The target is a DUF1883 domain-containing protein from Enterococcus.

Target sequence: MTKYPYIQSTGPVSAHVRLVSASNVFLVDRHNFTKYKSGQRFRYFGGYFNRRDVTVSAPKAGTWYLVVEGATKYQYEFI

Starting nanobody sequence, numbered sequentially: DVQLVESGGGLVQAGGSLRLSCAASGFTVSGYNMYWGRQAPGKGREWVSGISPDDGDTAYASSVKGRFTISRDNAKNTLYLQMNNLKPEDTALYYCAKRVLEPDSSSLQEASSYWGQGTQVTVSS

Every structure and binding outcome here is computed, not measured.

Q: The binder's S52, in CDR2, grazes target K3, Y4 and K37, while its A111, in CDR3, pairs backbones with target F42 and rests against F42 and Y44. Is S52M+A111L predicted to be worse at binding than the start?

A: Yes, far worse. No reliable complex emerges. The larger side chains may crowd the interface, though this mutant cannot separate their effects.

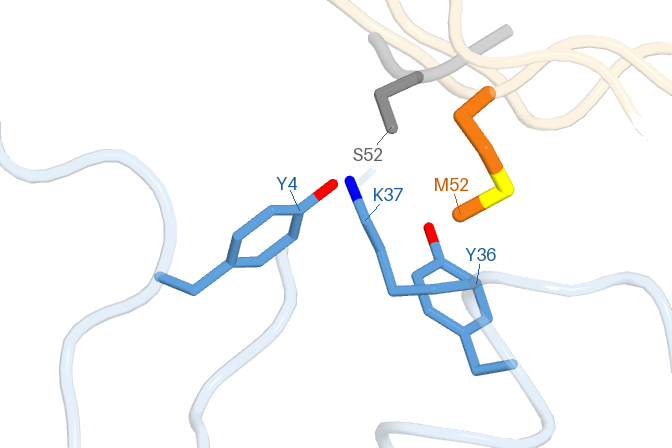
S52M near target Y4, Y36 and K37, with the old side chain gray, the new one orange and target residues blue. Throughout, dashed lines are the polar contacts of just the one model drawn; the description keeps to bonds found in a majority of the models.

Q: The binder's Y32, in CDR1, lies against target E69 and G70, and its E110, in CDR3, against target R41 and R43. Would Y32N+E110I be expected to disrupt binding?

A: Yes, predicted binding suffers, and the binder's placement is uncertain. Losing an aromatic surface, or a negative charge beside arginines, could be responsible.

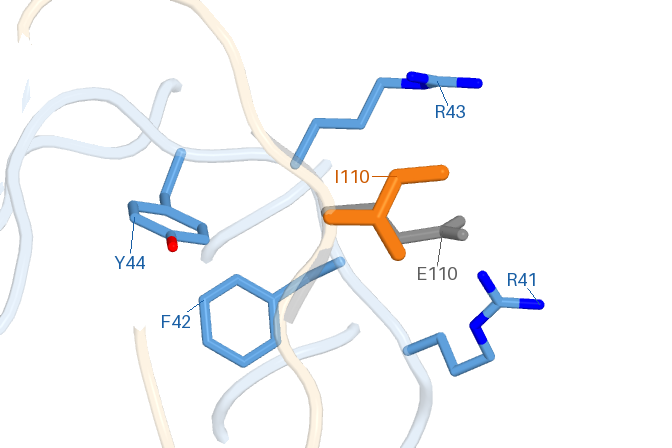
E110I beside target R41, F42, R43 and Y44.

Q: The binder's D55, in CDR2, touches target K3, and its S105, in CDR3, shares a backbone hydrogen bond with target G46. Does D55R+S105M improve predicted binding?

A: No, it makes modelled binding worse, with no dependable structure to inspect. Arginine might repel the target's lysine, or methionine might lack room.

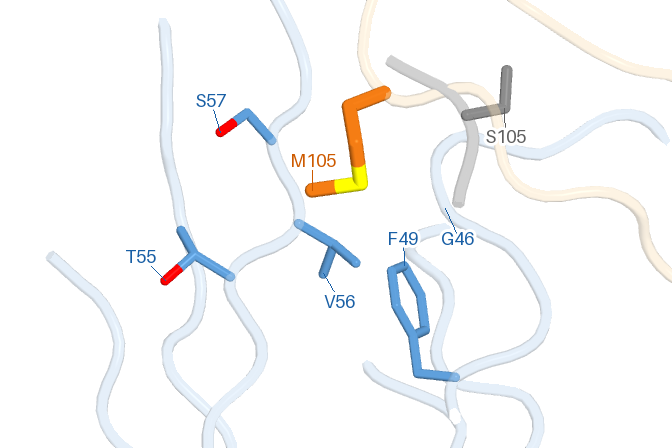
S105M with target G46, F49, T55, V56 and S57.

Q: In CDR3, the binder's L101 nestles among target N24, F26, Y44 and G47, and its E110 meets target R41 and R43. Is L101P+E110D predicted to bind less well than the start?

A: Yes, far less well, and its position is unresolved. Proline probably sacrifices hydrophobic packing and constrains the loop, but the shorter acid may contribute too.

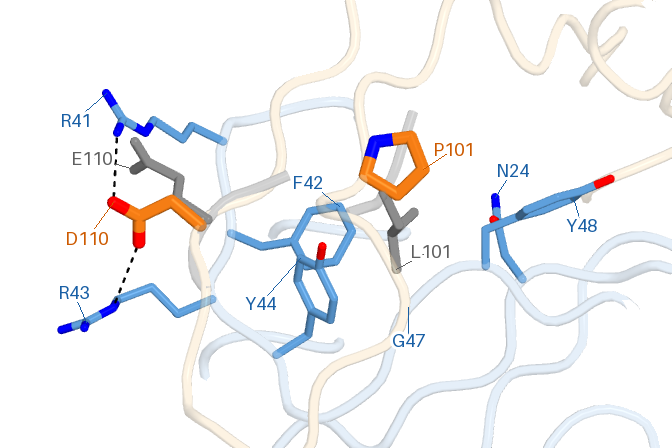
L101P+E110D among target N24, R41, R43, Y44 and G47.

Q: The binder's E102, in CDR3, makes backbone hydrogen bonds with target Y44 and Y48. Would an E102G mutant be expected to lose grip?

A: No, its predicted grip tightens, making it the current lead. Both bonds survive. Binder Q109 gains a hydrogen bond to the backbone of target G46, while binder D104 and S105 lose backbone bonds to target Y48 and G46, respectively. Glycine's flexibility may let the loop settle more comfortably.

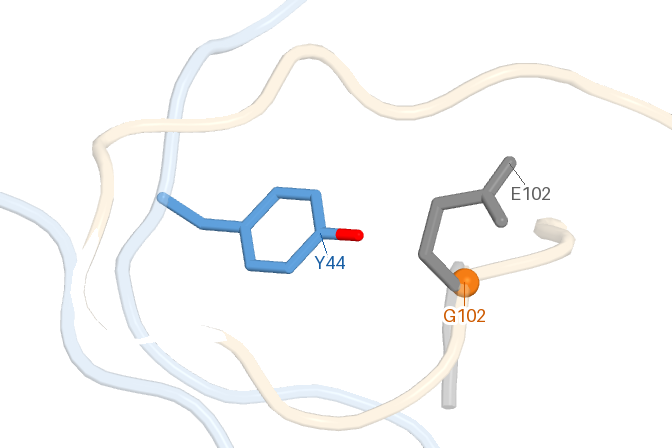
E102G next to target Y44.

Q: In the current lead, CDR2's P53 only brushes target M1, Y4 and Y36, and binder E110 still meets target R41 and R43. Is predicted binding diminished in P53F+E110Y?

A: Yes, diminished. The new F53 contacts target Y4, and Y110 stays against both arginines. Binder S52 gains a hydrogen bond to target K37, and binder N33 trades its bond to the backbone of target Y36 for another to that residue. The lost negative charge may outweigh these additions.

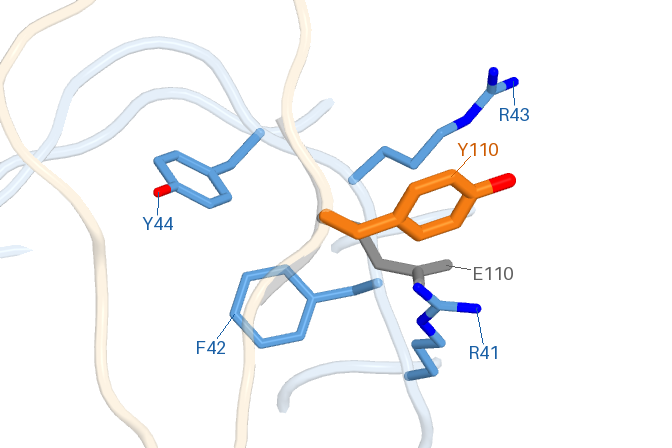
E110Y alongside target R41, F42, R43 and Y44.

Q: Binder P53 skims target M1, Y4 and Y36, while the backbone of binder G102 bonds to target Y44 and Y48. Is P53Y+G102I predicted to be worse at binding than the current lead?

A: Yes, worse. The new Y53 reaches target Y4 and E69 and bonds to the backbone of target V68, and I102 keeps glycine's bonds. However, binder N33 again rearranges its bond to target Y36, and binder Q109 loses its bond to target G46. Branched isoleucine may undo glycine's freedom, though neither swap is tested alone.

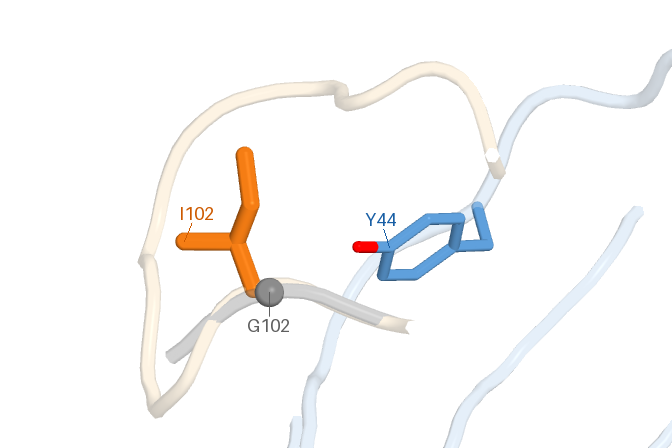
G102I beside target Y44.

Q: Binder S52 makes only glancing contact with target Y4 and K37. Would S52R be expected to disrupt binding?

A: Yes, predicted binding is severely disrupted, and no trustworthy arrangement appears. Repulsion from target K37 is possible, but a shortage of space would also fit the earlier mutant carrying neutral methionine here.

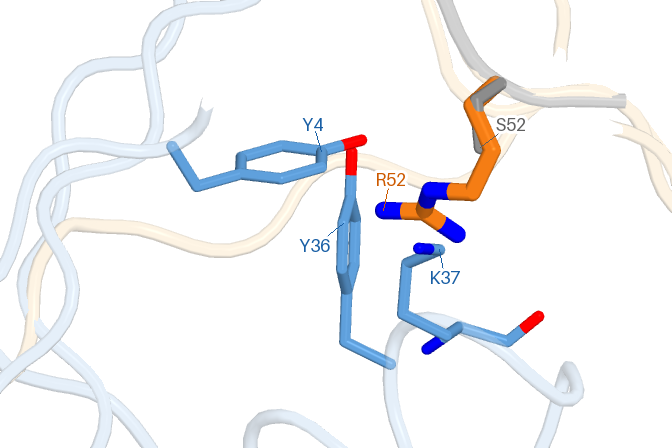
S52R laid onto the earlier design's pose, near target Y4, Y36 and K37.

Q: Binder N33, in CDR1, leans on target Y36, bonds to its backbone and uses its own backbone to bond to target E69. Binder L101 sits among target N24, F26, Y44 and G47. Does N33L+L101P improve predicted binding?

A: No, it makes modelled binding far worse, with no convincing complex. Leucine cannot make asparagine's side-chain hydrogen bonds, and proline may again spoil the packing. Both mutants with L101P fare badly, but each carries a second swap.

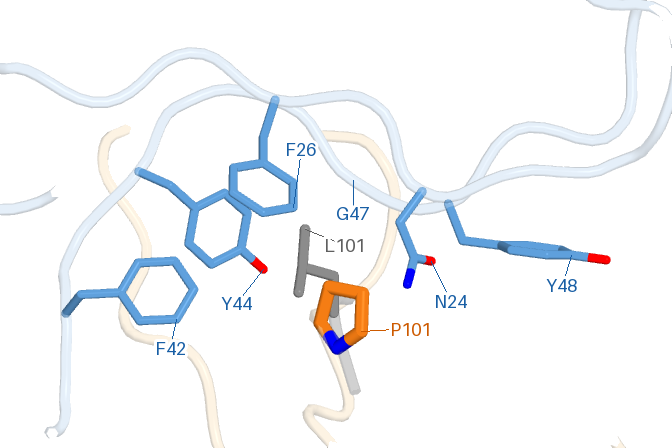
L101P amid target N24, F26, Y44 and G47.

Q: Binder Y32 covers target E69 and G70. Binder Q109, in CDR3, lies along target Y44, pairs backbones with it and bonds to target G46. Is Y32K+Q109Y predicted to bind less well than the current lead?

A: Yes, far less well, and the new contacts are uncertain. Removing the ring at binder position 32 and replacing glutamine's slender polar side chain are both plausible causes.

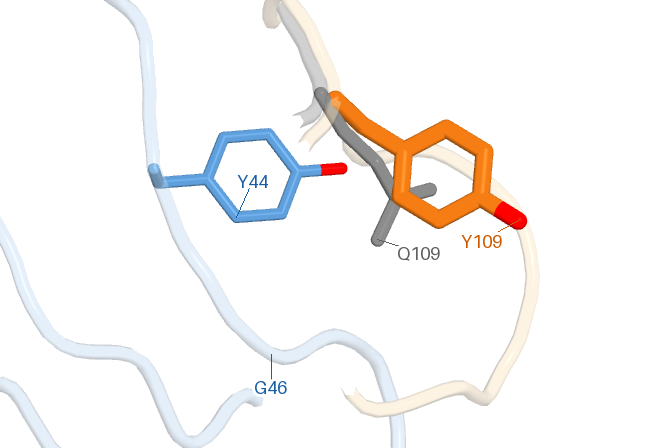
Q109Y with target Y44 and G46.

Q: Binder A111 tucks against target F42 and Y44, its backbone bonded to that of F42. Would an A111K mutant be expected to lose grip?

A: Yes, its predicted grip loosens greatly, and the binder cannot be placed reliably. Backbone pairing probably holds this position so near the target's rings that a long side chain has nowhere to go. That would fit the earlier mutant with leucine here as well.

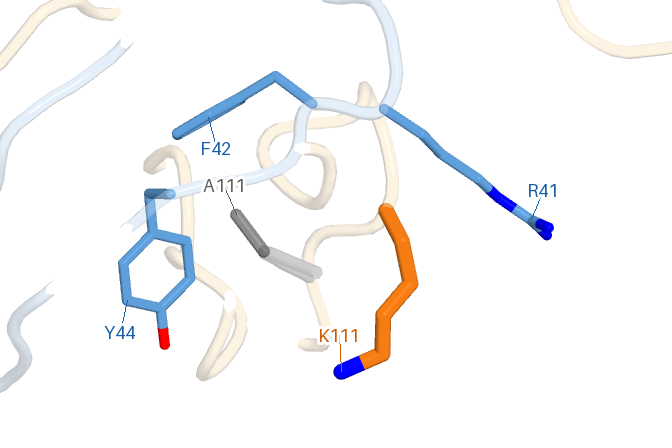
A111K laid onto the earlier design's pose, by target R41, F42 and Y44.

Q: The binder's V29 and S30, in CDR1, have no consistent contact with the target. Is predicted binding diminished in V29F+S30R?

A: No, it is enhanced, and this mutant, which keeps E102G, becomes the current lead. The new R30 reaches target T72, while F29 still has no lasting target contact. Binder Y35 takes over from N33 in bonding to the backbone of target Y36, binder D54 bonds to target T2, and binder D57 forms a salt bridge with target K37. Arginine's reach may help directly, or phenylalanine may reshape the loop from within, so neither gets sole credit.

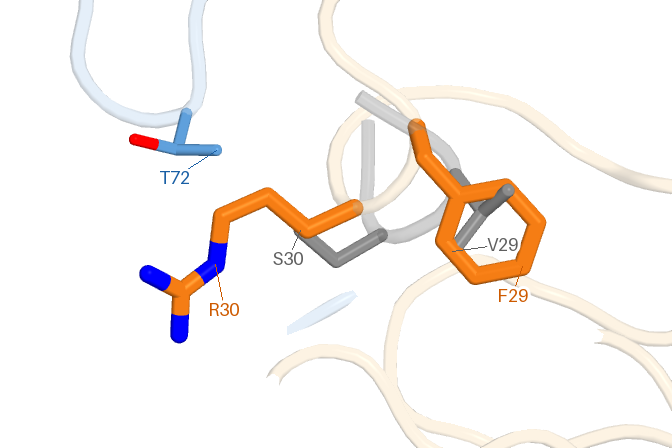
V29F+S30R with target T72.

Q: Binder D57, in CDR2, holds that salt bridge with target K37, and binder L108, in CDR3, rests on target R43, Y44 and F45. Is D57L+L108F predicted to be worse at binding than the current lead?

A: Yes, worse. The new L57 hardly reaches target K37, while F108 keeps the same neighbours as leucine. The missing salt bridge is a likely cost, although the larger ring could contribute.

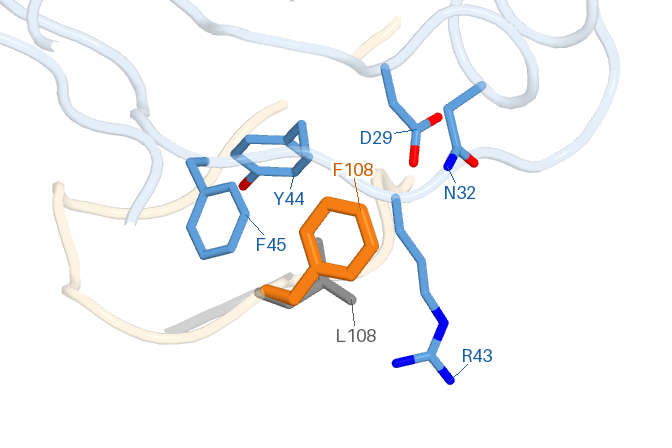
L108F near target R43, Y44 and F45.

Q: Binder S107, in CDR3, lightly touches target Y44 and F45. Would S107W be expected to disrupt binding?

A: Yes, predicted binding weakens. For all its size, tryptophan still only grazes those two residues, and binder D54 loses its bond to target T2. The local contacts offer no clear explanation.

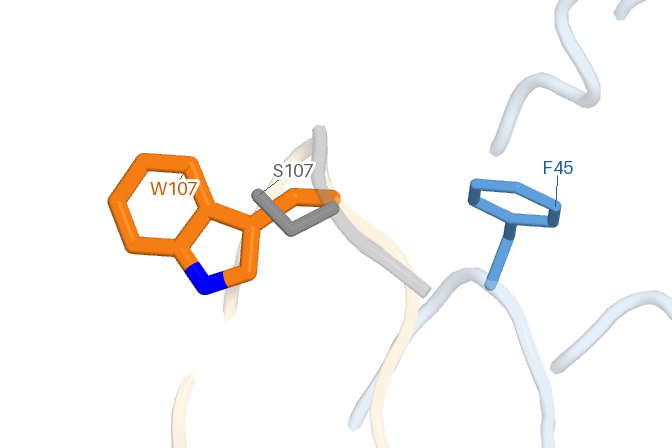
S107W next to target F45.

Q: Binder D57 pairs its charge with target K37, and binder Q109 runs along target Y44 while bonding to the backbone of target G46. Does D57W+Q109R improve predicted binding?

A: No, it makes modelled binding far worse. The new W57 bonds to target Y4 and lies against K37, without a salt bridge. R109 keeps the contacts with target Y44 but not the bond to G46. Binder N33 also loses its packing against target Y36 and its bond to E69. Losses spread across all three loops probably add up.

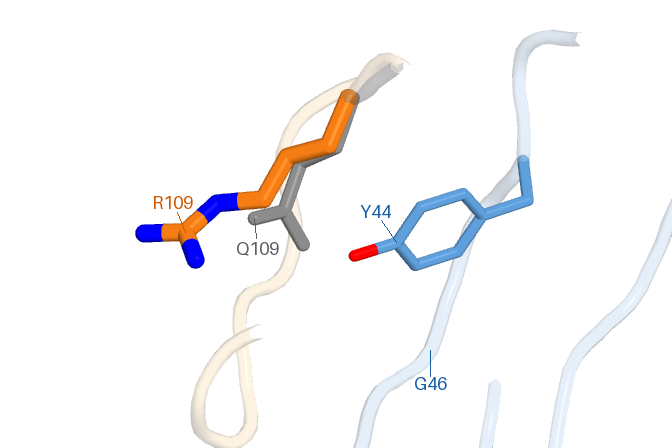
Q109R beside target Y44 and G46.

Q: In CDR3, binder R99 bonds to the backbones of target G39 and Q40 and presses against G39 and F42, while binder S106 just brushes target F45. Is R99T+S106G predicted to bind less well than the current lead?

A: No, it is predicted to bind better and becomes the current lead. The new T99 keeps only the contact with target F42, and G106 still skims F45. Binder D104 gains contact with target G46, while binder D54 loses its bond to target T2. These contacts alone do not explain the gain. Threonine might relieve crowding, or glycine might ease the loop's turn.

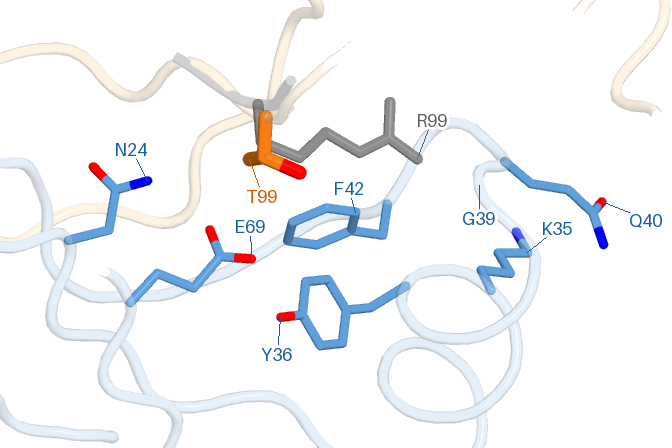
R99T among target Y36, G39, Q40, F42 and E69.

The best design overall carries V29F+S30R+R99T+E102G+S106G. It is predicted to bind far better than the start, and its interface is modelled with confidence.

Final sequence: DVQLVESGGGLVQAGGSLRLSCAASGFTFRGYNMYWGRQAPGKGREWVSGISPDDGDTAYASSVKGRFTISRDNAKNTLYLQMNNLKPEDTALYYCAKTVLGPDSGSLQEASSYWGQGTQVTVSS

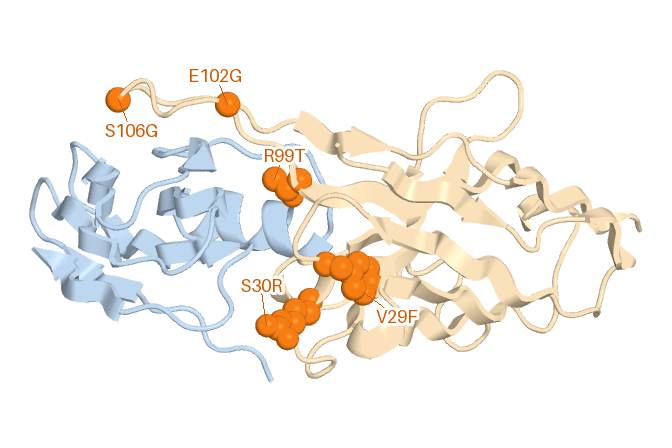
The whole final complex, with the target pale blue, the binder pale orange and side chains that differ from the start as orange spheres.

So what does this target want from a binder? The predictions favor a CDR3 that pairs backbones with target F42, Y44 and Y48, through binder A111, Q109 and G102, respectively. They point to a small side chain at binder position 111, glutamine at 109 to reach target G46, and glycine at 102. Binder leucines 101 and 108 supply hydrophobic contact with the target's aromatic rings, and the smaller T99 and G106 are favored as a pair.

Around that core, the predictions favor acids at binder positions 57 and 110, facing target K37 and R41. In CDR1 they favor aromatic Y32 over target E69 and G70, polar N33 at target Y36, and F29 together with R30. Binder Y35 and framework W47 add hydrogen bonds to the backbones of target Y36 and S38. Many of these preferences rest on paired swaps, so their individual weights are uncertain.

The predictions argue against long side chains at binder positions 52 and 111 and tryptophan at 107. More tentatively, they also argue against proline at 101, aromatic rings at 53, and giving up the acids that face the target's lysines and arginines.